# Design review: a minibinder for ribonuclease P protein

The target is the ribonuclease P protein component from a Flavobacteriales bacterium.

Target sequence: MFSFHKQERLNNKKRINKLFRSGKFFSQEPFQIYWLETKQEKNIIELLVSVPKKNIKFAVNRNIIKRMVKEAYRLNKKALQEQVNREKKSFSVAIIYMNNKIPSYLYVEKKIKLILERFTTII

Starting binder sequence: NDYEERLADLARKAERAEELARRIRARRLSPERRREAEEKIKDAGDMFRGGMAYLDEPDALSYVVEPPFDSAVRLLEELLAAV

A model of the two together, with the target as the first chain:
Amino acid sequence: MFSFHKQERLNNKKRINKLFRSGKFFSQEPFQIYWLETKQEKNIIELLVSVPKKNIKFAVNRNIIKRMVKEAYRLNKKALQEQVNREKKSFSVAIIYMNNKIPSYLYVEKKIKLILERFTTII
Amino acid sequence: NDYEERLADLARKAERAEELARRIRARRLSPERRREAEEKIKDAGDMFRGGMAYLDEPDALSYVVEPPFDSAVRLLEELLAAV
Repeated sequence: MFSFHKQERLNNKKRINKLFRSGKFFSQEPFQIYWLETKQEKNIIELLVSVPKKNIKFAVNRNIIKRMVKEAYRLNKKALQEQVNREKKSFSVAIIYMNNKIPSYLYVEKKIKLILERFTTII
Repeated sequence: NDYEERLADLARKAERAEELARRIRARRLSPERRREAEEKIKDAGDMFRGGMAYLDEPDALSYVVEPPFDSAVRLLEELLAAV
């Protein structure tokens, strides 16, 4: 079952600050990724998907991109979540869209798969 | 005003990062270590560009603009100390 529950959403400002201030970084065009191991009981990945207003002017378009990224994540996170469960780790992750055009879903999914594959090798 | 002071602080961090990058590039490094150093300098630049994308969002300064700038400076400070 592929789900994206409320507890998988990173929305706490202090944790977001710590993620960007102390987290590790990599790029996978058109995305930037920050990640930080956290101490939580649930062996969970908390995810923030962000689309800066400077890059995508209209909120409807930013929401379309966020939904594409979340859907691609939801459908492709199984192997990563299983590894996180086995290793009893938790993470905060931010995925930031840096392009100024609306992408196709297929392009987003291709890049999210690469991001998730890379994440499994570096944690 | 406080917002302008915060923007001035961000500009100083960007200038600091440019100085750190110049010092790193002045070091004598093997080709492999130079390649690794340039990758980290590129990452720092990407962090600045990512933070700058939120400058029009005042509520975001404290958690998505200032932290990436701090991280980029720290990455370059750590790199300089290692080379």

All structures and binding outcomes here are computed, not measured, and may be mistaken.

## 1. A53L and R74D

The starting design is the first reference. Binder Ala53, in helix 2, rests against target Pro52, and binder Arg74, in helix 3, hydrogen-bonds to the backbone of target Arg21. Relative to the reference, the changes strengthen the predicted association, and both carry forward.

Leu53 reaches target Asn55 and Met98 as well as Pro52. Target Arg21 forms a salt bridge with Asp74 and meets binder Asp70, while binder Ser71 loses its hydrogen bonds to the target backbone. Complementary charge, wider packing or both could explain the gain.

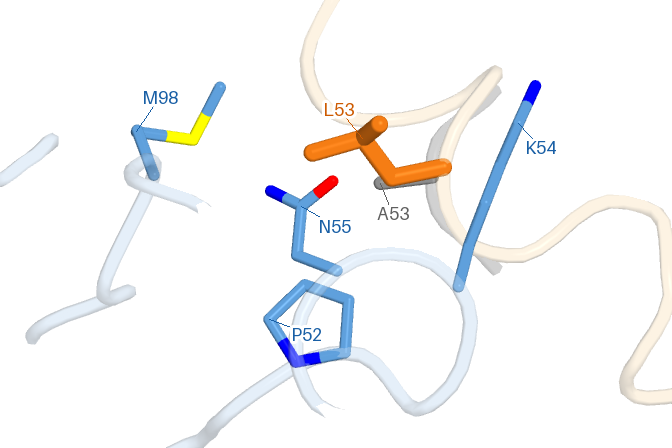
A53L near target Pro52, Asn55 and Met98, with the old side chain gray, the new one orange and target residues blue. Each close-up shows one of several predicted models, with close polar atoms joined by dashes; a bond that most other predictions lack is treated as absent in the text.

## 2. D43E and L53F

In helix 2, binder Asp43 lies against target Phe25, and Leu53 against target Pro52, Asn55 and Met98. With these changes in place, predicted engagement is far worse than for the reference, which stands.

The candidate cannot be placed reliably on the target. Both side chains grow, so crowding is plausible, but no contacts confirm it.

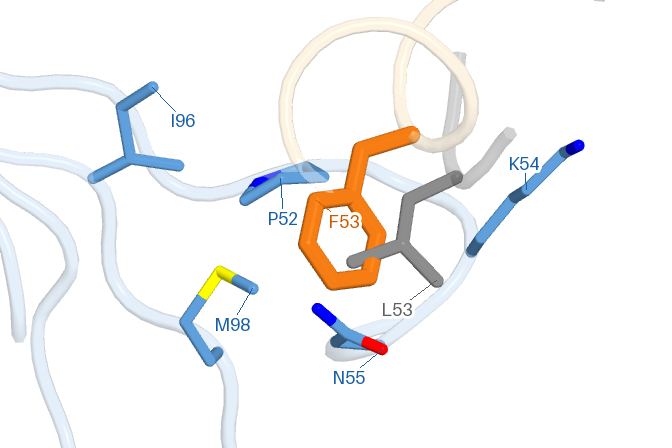
L53F near target Pro52, Asn55 and Met98.

## 3. E57D and D74N

Glu57, in a binder loop, touches target Lys53 and hydrogen-bonds to its backbone, while binder Asp74 pairs with target Arg21. Against the reference, this candidate loses heavily on predicted affinity and is dropped.

Neither new residue holds a stable contact, and binder Asp70 leaves Arg21, although binder Ser71 regains its hydrogen bonds. Aspartate is probably too short to reach Lys53, and neutral asparagine cannot form a salt bridge.

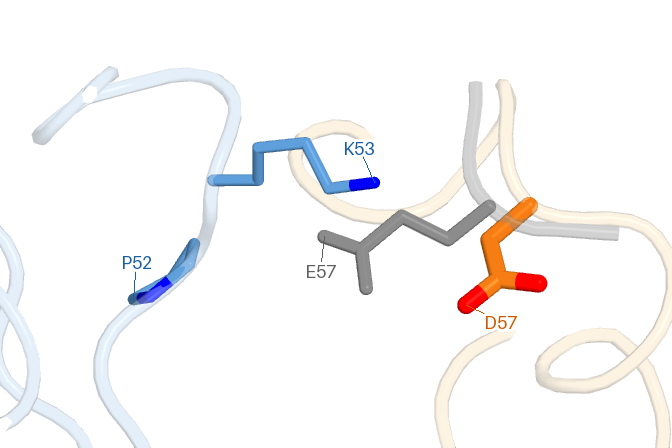
E57D near target Pro52 and Lys53.

## 4. D46M and S71M

Binder Asp46, in helix 2, touches target Phe25, hydrogen-bonds to target Ser27 and has a backbone hydrogen bond with target Gln32. Binder Ser71 only grazes target Phe20, Arg21 and Gly23. If both become methionine, the binder is expected to bind worse, so the reference stays.

Met46 keeps Phe25 and Gln32 but loses Ser27. Met71 reaches target Tyr34, while binder Asp70 and Asp74 both release Arg21. The added nonpolar contact apparently does not repay these losses.

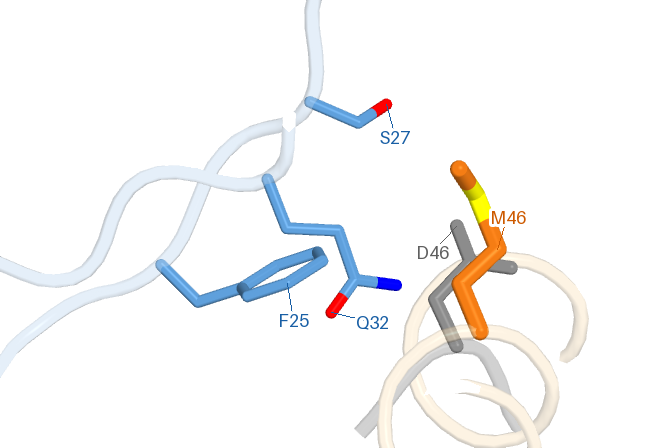
D46M near target Phe25, Ser27 and Gln32.

## 5. Y54L and Y63F

Binder Tyr54, in helix 2, hydrogen-bonds to target Ser50 and lies against target Pro52 and Ile96. Binder Tyr63, in helix 3, meets target Lys13, Ile16 and Asn17. The predicted consequence of replacing both is much poorer binding, and neither change is kept.

No dependable binding arrangement emerges. Leucine cannot supply the hydrogen bond to Ser50, which may matter, but the two changes are not separated.

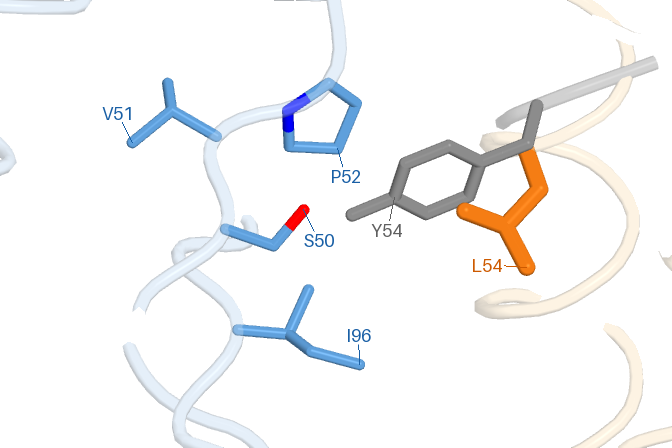
Y54L laid onto the reference pose, near target Ser50, Pro52 and Ile96.

## 6. G50D and Y63F

Binder Gly50, in helix 2, lightly brushes target Gln32 and Met98, and Tyr63 sits against target Lys13, Ile16 and Asn17. Computed binding for this pair is far weaker, leaving the reference in place.

The binder's position is again uncertain. Aspartate may not fit where glycine sits, although Y63F is shared with candidate 5 and could contribute to both losses.

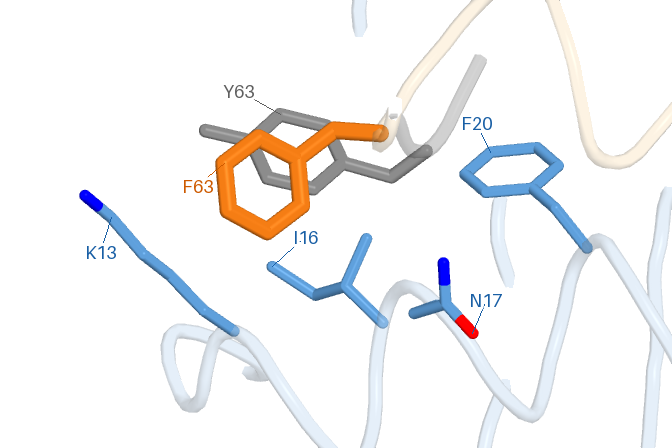
Y63F laid onto the reference pose, near target Lys13, Ile16, Asn17 and Phe20.

## 7. D43R and D46Q

Both binder aspartates touch target Phe25, and Asp46 also bonds with target Ser27 and Gln32. Relative to the reference, the changes greatly weaken the predicted association and are discarded.

There is no trustworthy pose to inspect. Removing two negative charges and adding a positive one may suit this lysine-rich target poorly.

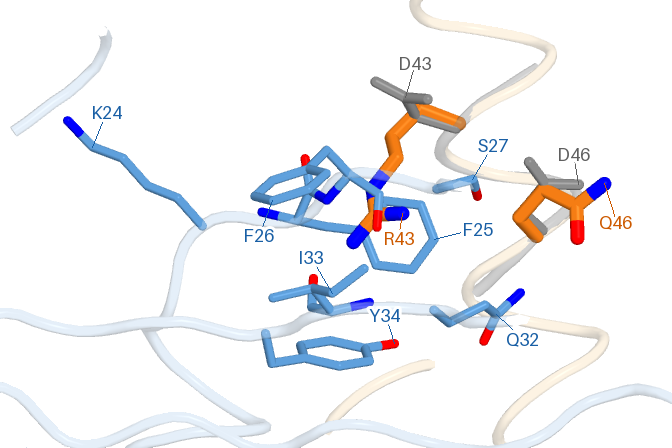
D43R and D46Q laid onto the reference pose, near target Lys24, Phe25, Ser27 and Gln32.

## 8. M47G and P68V

In the reference, binder Met47 in helix 2 contacts target Phe25 and Tyr34, and binder Pro68 in helix 3 contacts target Phe20 and Tyr34. With the changes in place, modelled engagement is worse, and the reference holds.

Val68 preserves the proline's contacts, but Gly47 hardly reaches either ring. Binder Asp43 leaves Phe25 and binder Asp46 loses both hydrogen bonds, despite new contacts from helix 3. This suggests that methionine's nonpolar bulk helps seat helix 2.

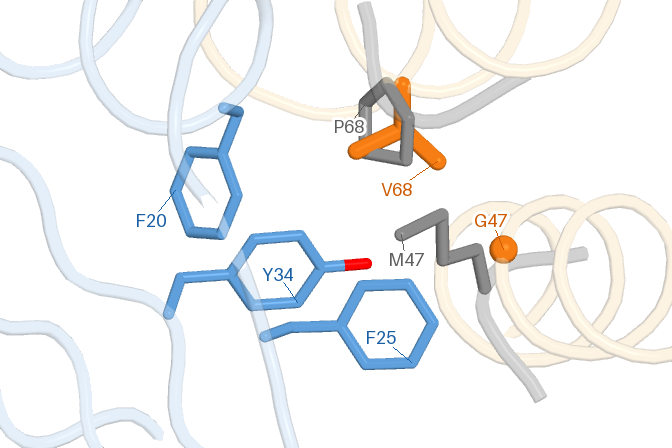
M47G and P68V near target Phe20, Phe25 and Tyr34.

## 9. M47E and V64I

Binder Met47 covers target Phe25 and Tyr34, while binder Val64, in helix 3, touches target Phe20. Against the reference, the candidate loses by a wide margin on predicted affinity and is set aside.

The complex has no reliable geometry. Burying a carboxylate against aromatic rings is probably costly, and the larger isoleucine might also crowd Phe20.

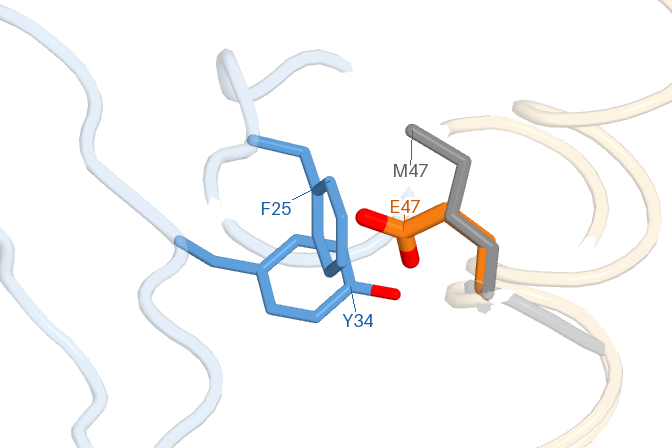
M47E laid onto the reference pose, near target Phe25 and Tyr34.

## 10. G50N and L53K

Binder Gly50 skims target Gln32 and Met98, one helical turn from Leu53, which touches target Pro52, Asn55 and Met98. If these changes are made, the binder is expected to bind far worse, so neither carries forward.

The candidate finds no convincing placement. As in candidate 6, a side chain at position 50 may lack room. Lys53 would also bring positive charge near target Lys54.

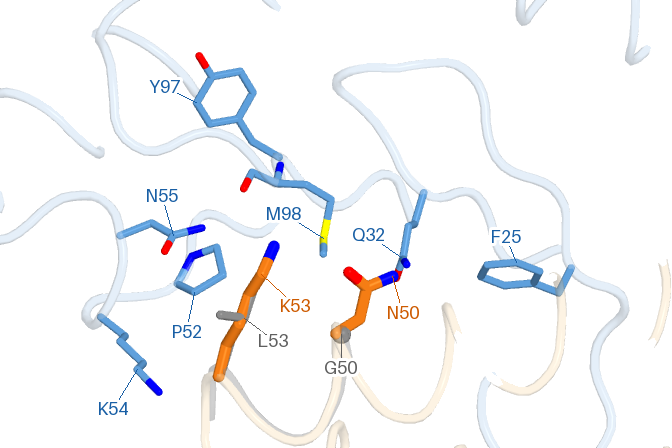
G50N and L53K laid onto the reference pose, near target Gln32, Pro52, Lys54 and Met98.

## 11. F48M and S71G

Binder Phe48, in helix 2, has no persistent target contact, and Ser71 only grazes target Phe20, Arg21 and Gly23. The predicted consequence of this pair is improved binding, and the candidate becomes the reference.

Met48 also lacks a persistent contact, and Gly71 just brushes Arg21. Binder Asp70 gains a salt bridge with that arginine, while binder Asp46 loses target Ser27 and binder Pro68 loses target Tyr34. Glycine may let Arg21 approach Asp70, but an effect of Met48 on the binder's own packing is also possible.

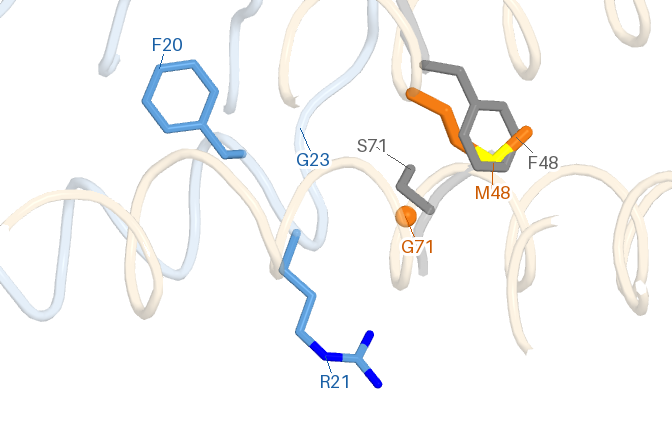
S71G and F48M, shown with target Phe20, Arg21 and Gly23.

## 12. Y54G and D70F

Binder Tyr54 hydrogen-bonds to target Ser50 and rests on target Pro52, and binder Asp70 forms its salt bridge with target Arg21. With both replaced, predicted engagement is far worse than for the reference, which remains.

Gly54 holds no stable contact, and binder Glu57 lets go of target Lys53. Phe70 still touches Arg21 but cannot pair with its charge. The candidate probably loosens two separate anchors at once.

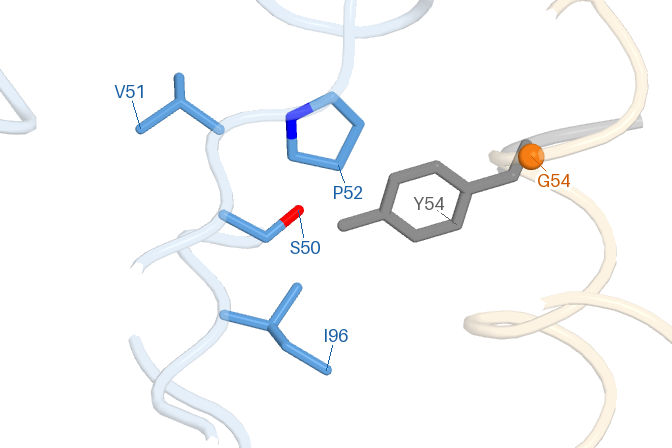
Y54G near target Ser50, Pro52 and Ile96.

## 13. L53A and Y63L

In the current reference, binder Leu53 touches target Pro52 and Met98, and binder Tyr63 touches target Lys13 and Ile16. Against that reference, this candidate wins on predicted affinity and takes its place.

Ala53, the starting residue, keeps only Pro52. Leu63 retains Lys13 and Ile16 and adds target Asn17, so it may fit this target helix better than tyrosine, though neither change is tested alone. The extra reach of Leu53 appears dispensable.

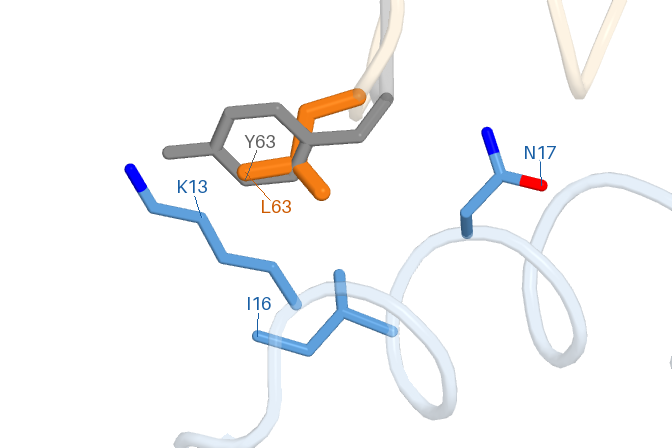
Y63L near target Lys13, Ile16 and Asn17.

## 14. M52L and L63Q

Binder Met52, in helix 2, has marginal contact with target Lys54, while Leu63 lies across target Lys13, Ile16 and Asn17. Computed binding is weaker with these changes, and they are dropped.

Leu52 remains marginal, and Gln63 keeps only Ile16. A polar amide probably covers this patch less well than a branched hydrocarbon.

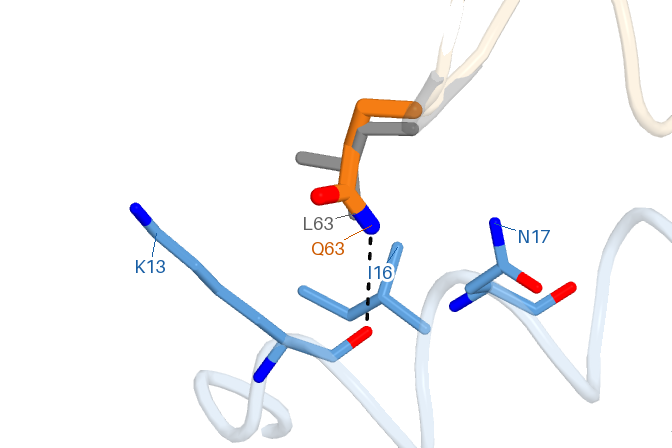
L63Q near target Lys13, Ile16 and Asn17.

## 15. A60I and L63S

Binder Ala60 is a loop residue without a lasting target contact, and Leu63 meets target Lys13, Ile16 and Asn17. Relative to the reference, the pair sharply weakens the predicted association and is not kept.

Ile60 gains no lasting contact, and Ser63 only skims the target helix. Lost packing is a likely cause, and isoleucine may also disturb the loop.

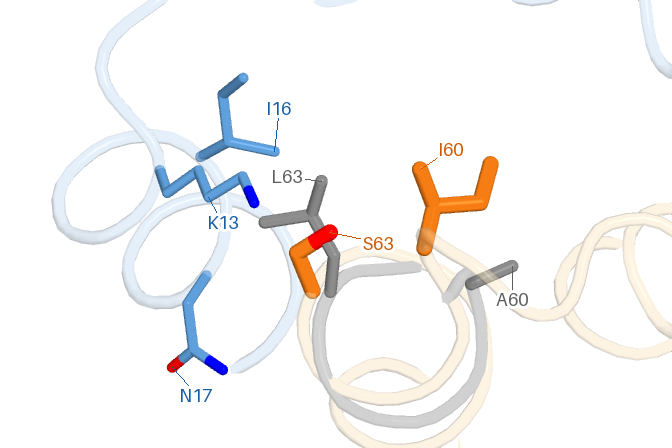
L63S and A60I, shown with target Lys13, Ile16 and Asn17.

## 16. P67A and D74R

Binder Pro67, in helix 3, rests against target Phe20 and Arg21, and binder Asp74 pairs with the same arginine. With the changes in place, modelled engagement is worse, so the reference stays.

Ala67 keeps both contacts, while Arg74 trades the salt bridge for a hydrogen bond to target Ser22. The charge reversal is the likelier cause, consistent with candidates 1 and 3, but losing proline's rigidity could contribute.

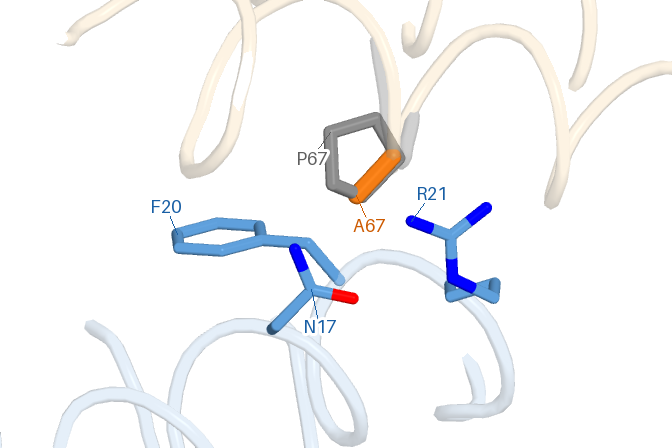
P67A near target Asn17, Phe20 and Arg21.

## 17. L63S and P67A

Binder Leu63 contacts target Lys13, Ile16 and Asn17, and Pro67 contacts target Phe20 and Arg21. Against the reference, the candidate loses on predicted affinity and is discarded.

Ala67 again keeps its partners, and Ser63 holds Ile16 and Asn17 but not Lys13. Binder Tyr54 loses target Ile96, and binder Ser62 its backbone hydrogen bond with Asn17. Serine retains more contact than in candidate 15 and the loss is smaller, suggesting that the accompanying change matters.

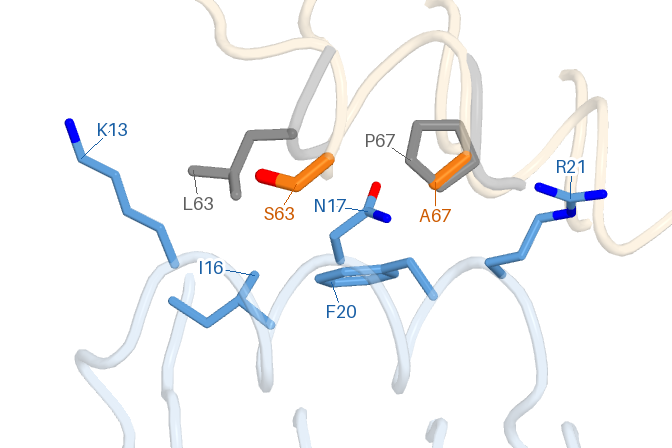
L63S and P67A near target Lys13, Ile16, Asn17, Phe20 and Arg21.

## 18. E57D and L63A

Binder Glu57 touches target Lys53 and bonds to its backbone, while Leu63 covers target Lys13, Ile16 and Asn17. If both are shortened, the binder is expected to bind far worse, and the reference is retained.

Asp57 makes no stable contact, as in candidate 3. Ala63 scarcely reaches the target helix, and binder Tyr54 loses target Ile96. Both new side chains seem too short for their sites.

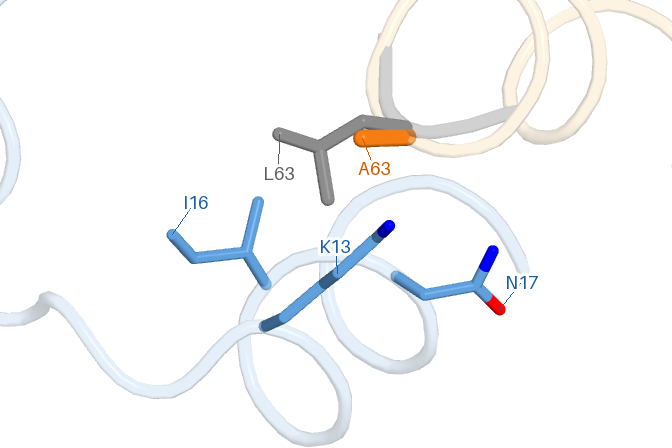
L63A near target Lys13, Ile16 and Asn17.

## The resulting design and what the predictions favor

Candidate 13 is the best overall: NDYEERLADLARKAERAEELARRIRARRLSPERRREAEEKIKDAGDMMRGGMAYLDEPDALSLVVEPPFDGAVDLLEELLAAV

It differs from the start by F48M, Y63L, S71G and R74D. Its predicted binding is far better than the starting design's, and its interface is modelled with confidence.

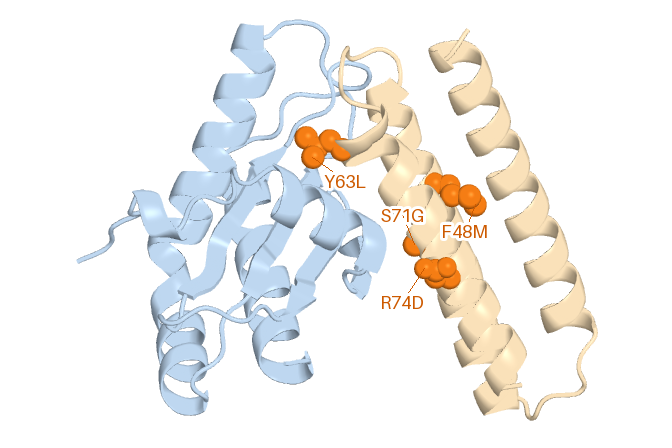
The whole final complex, with the target pale blue, the binder pale orange and side chains that differ from the start as orange spheres.

Every candidate carries two changes, so preferences at single positions are inferences. In binder helix 3, the predictions favor acidic residues at 70 and 74 to pair with target Arg21, and leucine at 63 against target Lys13, Ile16 and Asn17. Binder Val64, Pro67 and Pro68 give target Phe20 compact nonpolar cover. Binder Gly71 and Met48 are favored as a pair.

In helix 2 and the following loop, they favor aspartates at 43 and 46 beside target Phe25, nonpolar methionine at 47 against target Phe25 and Tyr34, and glycine at 50. Alanine or leucine suits position 53, beside target Pro52. Tyrosine at 54 supplies both ring packing and a hydrogen bond to target Ser50, and glutamate at 57 has the length to reach the backbone of target Lys53.

The predictions argue against small or polar residues at 63, shorter side chains at 54 or 57, glycine or glutamate at 47, and aspartate or asparagine at 50. They also disfavor phenylalanine or lysine at 53, and removing the negative charges that face target Arg21.